The starting design is a nanobody that sits against a polymorphic toxin type 46 domain-containing protein from Pseudomonas aeruginosa, gripping it with all three CDR loops and part of the framework. Every structure and every effect on binding described here is computed, not measured.

The target sequence: NAPGKNLWQYQSPGAPQGNWYTLSPRVQPTELGINPMGTNRAANTIEPKVLNSYRTTQKVEVLRSTAAPTDDFWSVKGQSYPAKGGAQQLFSNEKGSFGLLPREGS

The starting nanobody: QVQLQESGGGLVQPGGSLRLSCAASGSVSSIDNTGWYRQAPGKQRELVAAILSDDDILYADSVKGRFTISRDNAKNTVYLQMNSLKPEDTAVYYCTAYSDLFNAQYWGQGTQVTVSS

Co-folded model of the target and the binder:
Amino acid sequence: NAPGKNLWQYQSPGAPQGNWYTLSPRVQPTELGINPMGTNRAANTIEPKVLNSYRTTQKVEVLRSTAAPTDDFWSVKGQSYPAKGGAQQLFSNEKGSFGLLPREGS
Amino acid sequence: QVQLQESGGGLVQPGGSLRLSCAASGSVSSIDNTGWYRQAPGKQRELVAAILSDDDILYADSVKGRFTISRDNAKNTVYLQMNSLKPEDTAVYYCTAYSDLFNAQYWGQGTQVTVSS
């Protein structure tokens, strides 16, 4: 995709950037096959995943697919979450081609 | 892609032991999280044990102290050692693996464990 494209990614609080993005901030985590809750390892707490906004800084090639359902046993230890899938998702391993945008209200 | 094949299920008396195996094939280096679920008739599928990508090991409260999950990376196989089996452990046991690279969760076809007098 071309430079200047906005993409979004759900991440556990404090987690590093992953490889999977969505084209809309309104897609819900369960539609992406992920648990809406995550583990904040620094605070040792269970918190909602954060929706981070990214902007492409150069042309980035992505693979588009439909998210599969999961039983997410890894986002919150000891708590399995049956996520539905069904939303479009984008894959890129070119993390350096995305600039993290500031969160609203900060 | 990842394929998972369970083995080791069967009929056992209460107090007995079984060892389940889950052999992974295909893109096995892509597996980040792996574990075992079980489903008894009329019940929802539940997590039994897991090994996470940070090597943390999790157990359901109902199996702690009786079940042990382990992994042999050379054989791409995950094991569930089940000791002190009870009738309430009767279920179909499913091996599962998640790959962040493929954003996909894979399942075996299941193996029946029956604990009965």

Numbering runs sequentially along each chain, with no antibody scheme. The target's Phe73 and Trp74 lie in a loop, surrounded by binder residues including Asn33, Leu52, Thr96 and Tyr98. Framework residues Tyr37, Arg45 and Trp107 meet the target's Asp71. On one flank CDR2 faces the target's Lys77, and on the other CDR3 reaches strands carrying Trp20, Gln89 and Phe91. Each design edits the current lead, which at first is this starting nanobody.

N103D replaces a CDR3 asparagine that rests on the target's Trp20 and hydrogen-bonds to its Gln89. Does it tighten or loosen the modelled complex? It loosens it greatly, leaving no reliable pose. Aspartate is nearly the same shape, so the likely trouble is a negative charge beside an aromatic ring, or the loss of a hydrogen-bond donor.

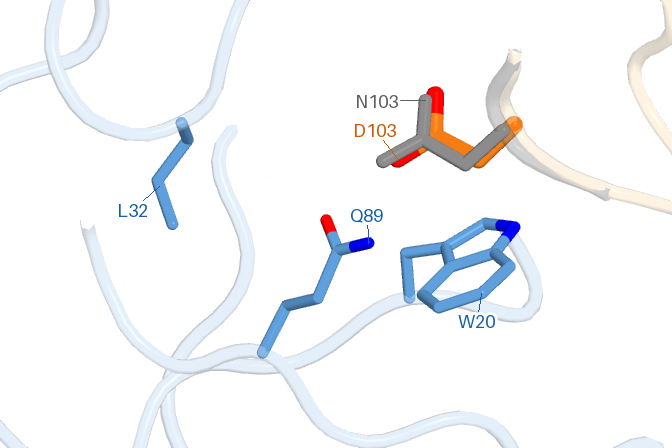
N103D laid onto the earlier pose near target Trp20, Leu32 and Gln89, with the old side chain gray, the new one orange and target residues blue. Only one of the repeated predictions is pictured each time, with dashes for its possible hydrogen bonds; the discussion ignores those that don't recur across predictions.

G35R/F102W enlarges Gly35, which grazes the target's Phe73, and Phe102, which brushes its Trp20. How would binding shift? It is predicted to weaken, and the binder's placement becomes uncertain. Arginine may not fit where glycine sat, though the tryptophan could also be responsible.

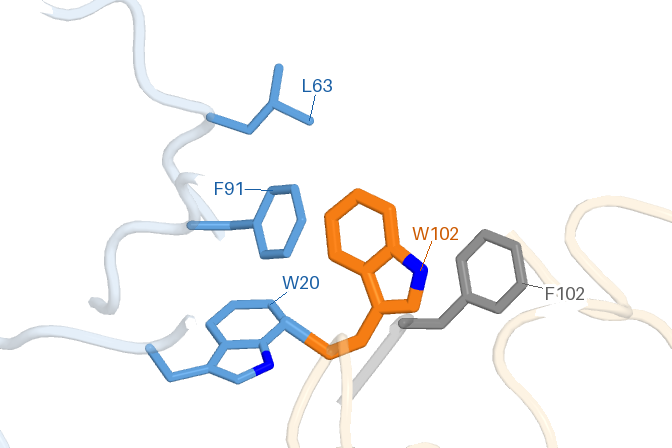
F102W with target Trp20, Leu63 and Phe91.

Y98F/F102L takes the hydroxyl off Tyr98, which lies against the target's Trp74, and shrinks the lightly engaged Phe102. How does this design compare with the current lead? Predicted binding is comparable, so neither edit is kept. Phe98 still meets Trp74 and Leu102 still skims Trp20, suggesting that neither the hydroxyl at 98 nor the ring at 102 is essential.

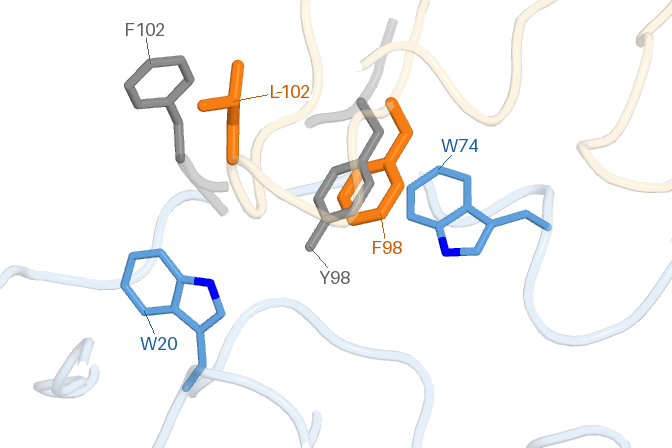
Y98F/F102L with target Trp20 and Trp74.

T96L puts a larger, greasier side chain in place of Thr96, which presses against the target's Phe73. Does the modelled complex tighten or loosen? It loosens sharply, and no convincing pose emerges. Leucine often pairs well with an aromatic ring, but this spot may depend on threonine's compact shape or its hydroxyl.

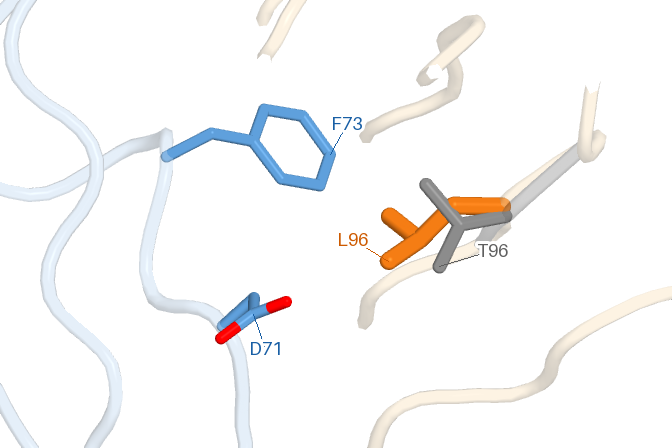
T96L placed on the earlier pose, beside target Asp71 and Phe73.

L101I moves the branch point of Leu101, which leans on the target's Phe91. What would that do to binding? The prediction is essentially unchanged, and the lead stays. Ile101 only grazes Phe91 and Trp20, so close packing here seems to contribute little.

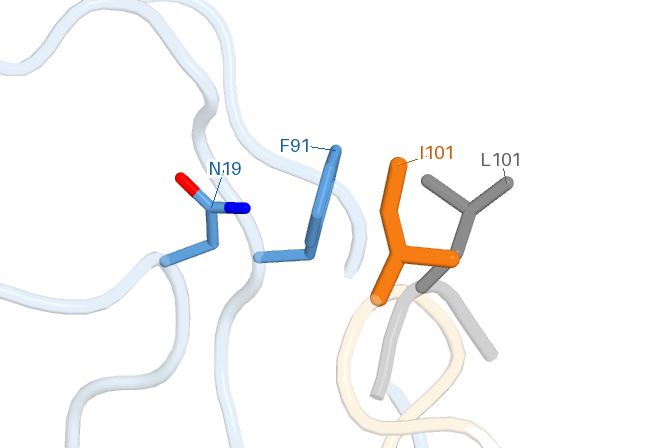
L101I with target Asn19 and Phe91.

D56N/Y98W neutralizes Asp56, which forms a salt bridge with the target's Lys77, and enlarges Tyr98 next to its Trp74. How does it measure up to the lead? It is predicted to bind worse, without a settled pose. Either the lost charge or the bulkier ring could be the cause.

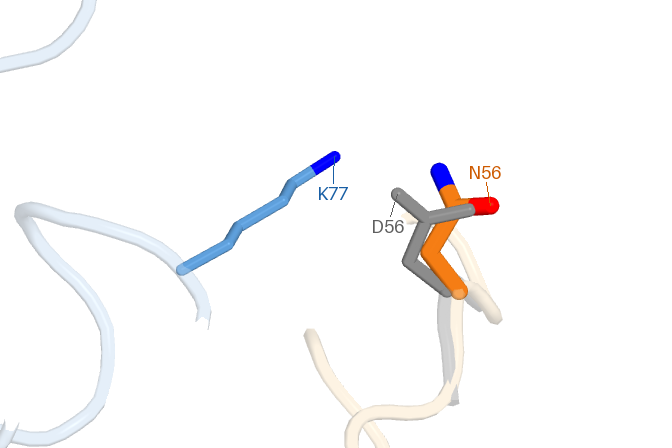
D56N overlaid on the earlier pose, with target Lys77.

N33D/L52N/D54L/N103L reaches across the site. Asn33 and Leu52 touch the target's Phe73 and Trp74, Leu52 and Asp54 meet its Lys77, and Asn103 engages its Trp20 and Gln89. Is the modelled complex tighter or looser? It is much looser, with no dependable placement. Putting charge and polarity against the aromatic pair is a plausible cost, but the edits cannot be judged separately.

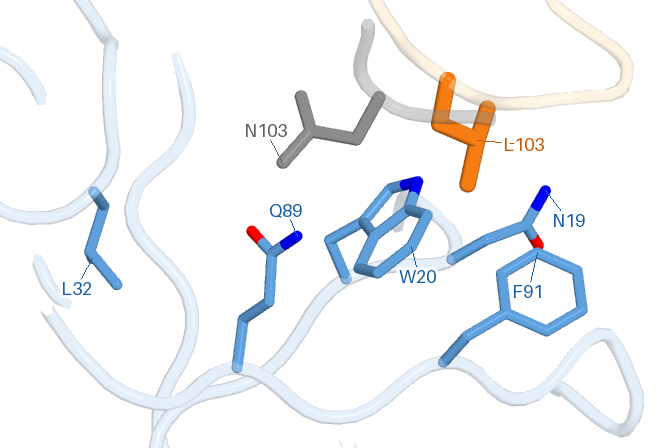
N103L on the earlier pose, among target Asn19, Trp20, Leu32, Gln89 and Phe91.

D54E/D100S lengthens Asp54, which pairs with the target's Lys77, and removes the charge from Asp100, whose backbone hydrogen-bonds to its Trp20. How would binding respond? It is not expected to shift, and the edits are dropped. Glu54 finds no steady partner, while the binder's Leu58 gains contact with the target's Gly78. Ser100 keeps the backbone bond, which needs no particular side chain.

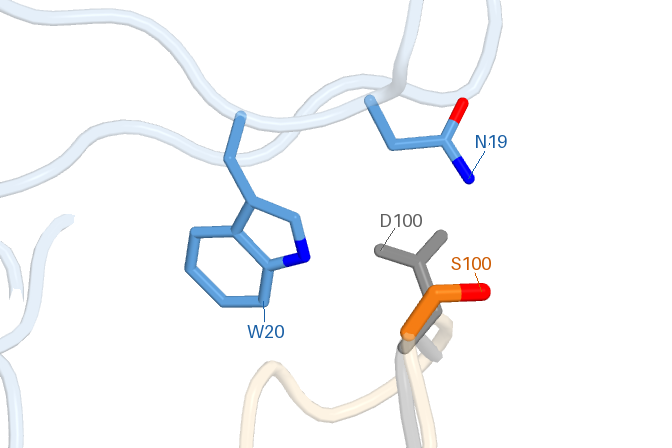
D100S with target Asn19 and Trp20.

N33Y/L58E/Y98V/Q105Y alters Asn33, Tyr98 and Gln105, all touching the target's Trp74, along with Leu58 beside its Lys77. Gln105 also hydrogen-bonds to the backbone of the target's Asp71. Where does this leave the binder against the lead? Predicted binding is worse and the pose is unresolved. Reshaping so much around Trp74 may spoil the fit, though no single edit can be blamed.

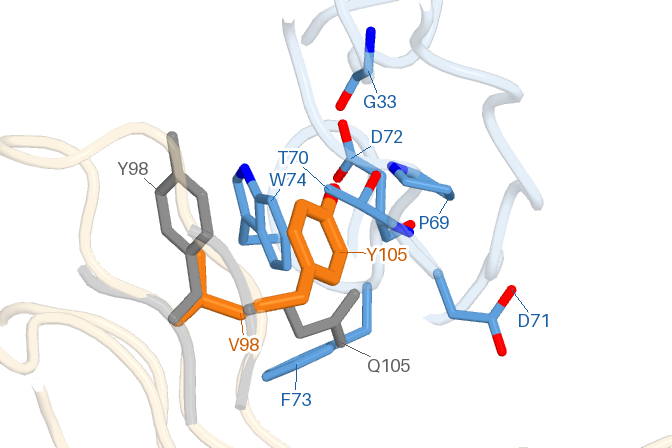
Q105Y and Y98V set on the earlier pose, with target Gly33 and the stretch from Pro69 to Trp74.

N103R gives a long, positive side chain to Asn103, the neighbor of the target's Trp20 and Gln89. Does it tighten or loosen the modelled complex? It tightens it, and this design becomes the current lead. Arg103 lies against Trp20, although the Gln89 hydrogen bond is absent. A cation is often favorable beside a tryptophan ring, an explanation that also fits the poor result with aspartate.

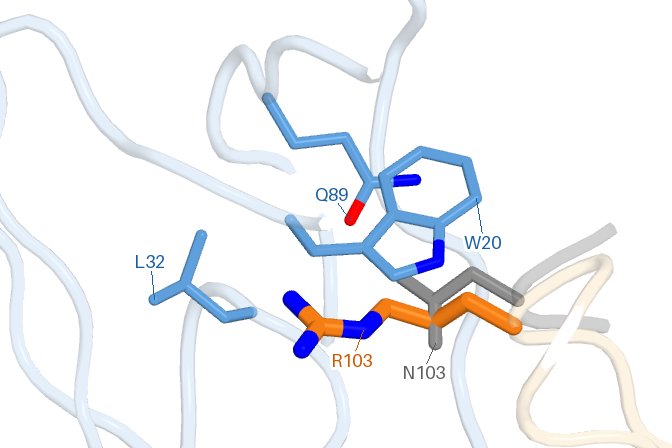
N103R with target Trp20, Leu32 and Gln89.

G35A/R103Q adds a methyl group to Gly35, at the edge of the target's Phe73, and neutralizes Arg103 against its Trp20. Which way would binding move? It is predicted to weaken. Yet Ala35 now packs against Phe73, Gln103 stays on Trp20, and the backbone of the binder's Leu101 gains a hydrogen bond to that tryptophan. The contacts do not explain the decline, though losing the cation or crowding position 35 might.

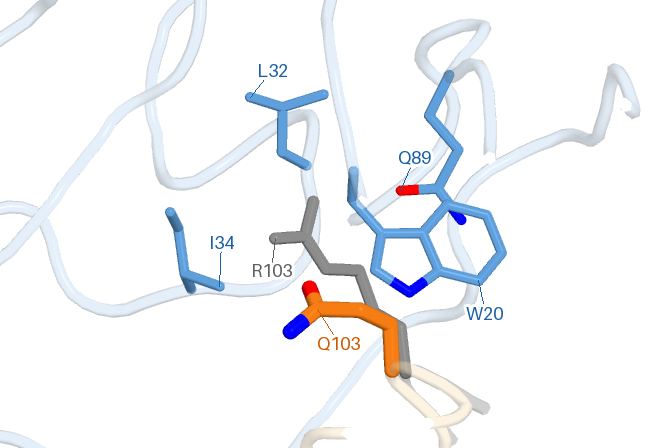
R103Q with target Trp20, Leu32, Ile34 and Gln89.

L58Q/Y98H makes Leu58 polar beside the target's Lys77 and gives Tyr98 a smaller ring beside its Trp74. How does it compare with the lead? It is predicted to bind better, and both edits are carried forward. Gln58 keeps the Lys77 contact and hydrogen-bonds to the target's Gly78 backbone, while His98 touches both Phe73 and Trp74. The binder's Leu101 backbone also bonds to Trp20, and its Arg103 to Gln89. A better polar fit is plausible, but the credit cannot be divided.

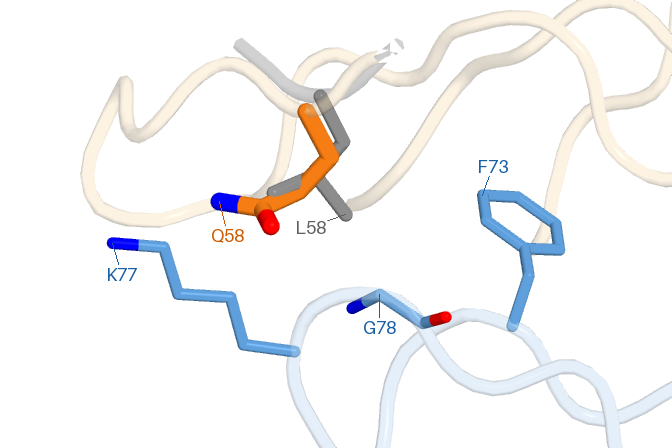
L58Q with target Phe73, Lys77 and Gly78.

D54R/D100E reverses the charge of Asp54, which in this lead forms a salt bridge with the target's Arg41, and lengthens Asp100, backbone-bonded to its Trp20. Does the modelled complex tighten or loosen? Neither, so the lead stands. Arg54 rests against Arg41 despite their like charges, and Glu100 retains the backbone bond. The salt bridge at 54 appears dispensable, perhaps because water screens the charges.

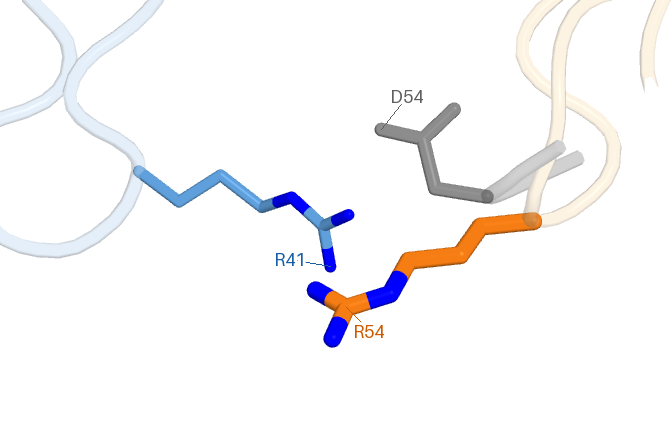
D54R with target Arg41.

L52F/F102W/R103V/Q105M changes Leu52 on the target's Phe73 and Trp74, Phe102 and Arg103 by its Trp20, and Gln105 on its Asp71 backbone. How would binding shift? It is expected to fall steeply, and no trustworthy pose is found. Valine and methionine cannot replace the hydrogen bonds made at 103 and 105, and the larger rings may add crowding.

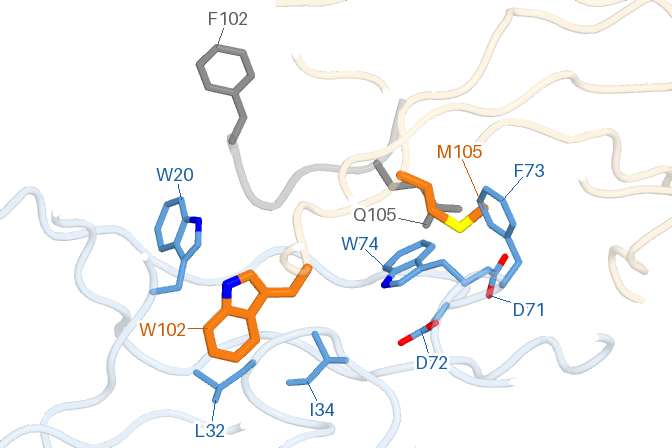
Q105M and F102W laid onto the earlier pose, with target Trp20, Leu32, Ile34 and Asp71 through Trp74.

T34Y/T96V/R103F/Q105I replaces Thr34, which skims the target's Phe73, and Thr96, which packs against it. It also replaces Arg103 and Gln105, hydrogen-bonded to the target's Gln89 and Asp71. How does it fare against the lead? Predicted binding is far worse, with the placement in doubt. Trading polar groups for hydrophobic ones may be the common problem, though the effects are entangled.

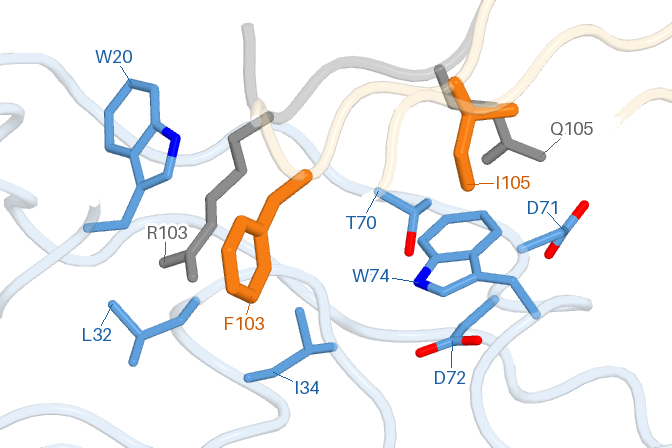
R103F and Q105I on the earlier pose, near target Trp20, Leu32, Ile34, Thr70, Asp71, Asp72 and Trp74.

T34Y/Q58D enlarges Thr34, on the fringe of the target's Phe73, and swaps out Gln58, hydrogen-bonded to its Gly78 backbone. Is the modelled complex tighter or looser? It is about the same, and neither edit is kept. Tyr34 remains marginal, while Asp58 touches Lys77 and Gly78 without the hydrogen bond. That bond may matter little, or a negative charge near the lysine may compensate.

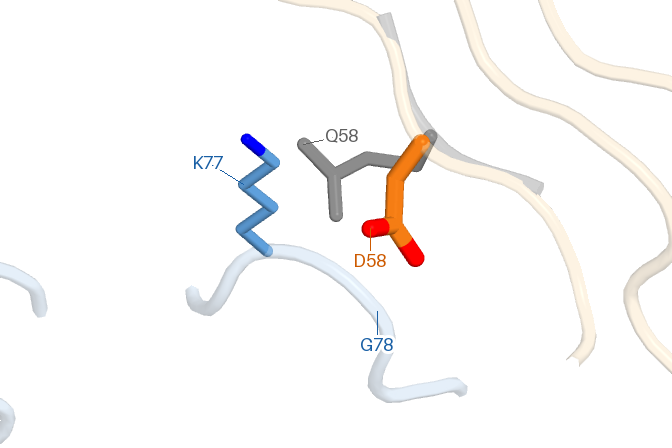
Q58D with target Lys77 and Gly78.

D100E, now on its own, extends the residue whose backbone bonds to the target's Trp20. Would binding change? No real shift is predicted, so Asp100 stays. The bond persists, as it did with serine, supporting the idea that the main chain does the work here.

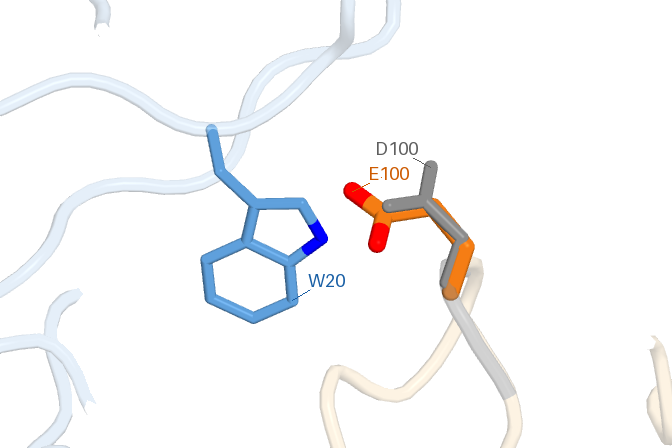
D100E with target Trp20.

A50P/D54R/D55G/F102Q changes Ala50 on the target's Phe73, Asp54 on its Arg41, Phe102 at the margin of its Trp20, and Asp55, which has no steady contact. How does it compare with the lead? It is predicted to bind better and takes over, with all its edits. Pro50 stays on Phe73, Arg54 lies by Arg41, Gly55 remains unengaged and Gln102 only brushes Trp20. Elsewhere, the binder's Leu47 gains the target's Gly78, Gln79 and Ser80, while its Asp56 loses the salt bridge to Lys77. Proline and glycine may reshape CDR2 and reseat the binder, but neither was tested alone.

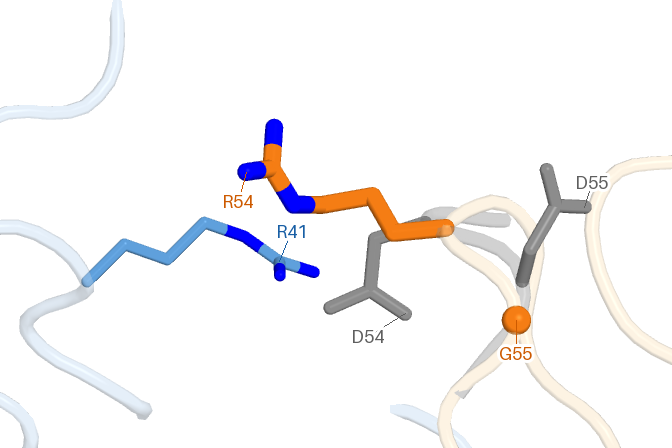
D54R and D55G with target Arg41.

T96V/H98W removes the hydroxyl of Thr96, against the target's Phe73, and enlarges His98, which touches Phe73 and now hydrogen-bonds to Trp74. Does the modelled complex tighten or loosen? It loosens greatly, and no firm pose remains. Valine closely matches threonine in shape, so the lost hydroxyl and the bulk of tryptophan are the likely suspects. Each edit also appeared in an earlier design that fared poorly.

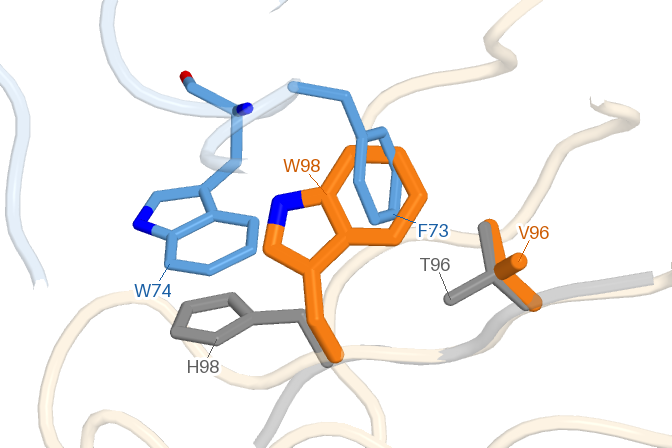
H98W and T96V placed on the earlier pose, with target Phe73 and Trp74.

The best design overall carries A50P/D54R/D55G/L58Q/Y98H/F102Q/N103R. Its interface is confidently modelled, and it is predicted to bind far better than the start.

The final sequence: QVQLQESGGGLVQPGGSLRLSCAASGSVSSIDNTGWYRQAPGKQRELVAPILSRGDIQYADSVKGRFTISRDNAKNTVYLQMNSLKPEDTAVYYCTAHSDLQRAQYWGQGTQVTVSS

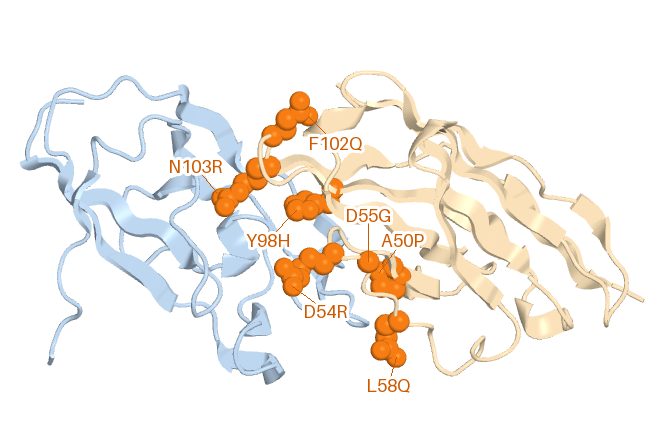
The whole final complex, with the target pale blue, the binder pale orange and side chains that differ from the start as orange spheres.

For this target, the predictions favor a close fit around its Phe73 and Trp74, supplied by the binder's Asn33, Leu47, Pro50, Leu52, Thr96 and His98. Keep threonine at 96, since every replacement came with a large loss, and keep glycine at 35, though the evidence there comes only from paired edits. Position 98 accepts histidine, tyrosine or phenylalanine, while designs with tryptophan or valine did worse.

Beside the target's Trp20, the predictions favor arginine at binder position 103, the only improvement traced to a single edit, and strongly disfavor aspartate. At the target's Asp71, preserve the Arg45 salt bridge and the packing and hydrogen bonds of Tyr37, Gln105 and Trp107, bearing in mind that the framework residues among these were never varied.

The rim is more forgiving. Binder position 100 works through its backbone, 101 takes leucine or isoleucine, 54 tolerates either charge, and 58 accepts glutamine or aspartate. Asp56 is worth retaining, as it finishes in a salt bridge with the target's Arg41. Position 102 can be leucine or glutamine, but tryptophan there appeared only in weaker designs. Above all, the predictions argue against adding bulk around the aromatic pair or trading the polar side chains at 96, 103 and 105 for hydrophobic ones.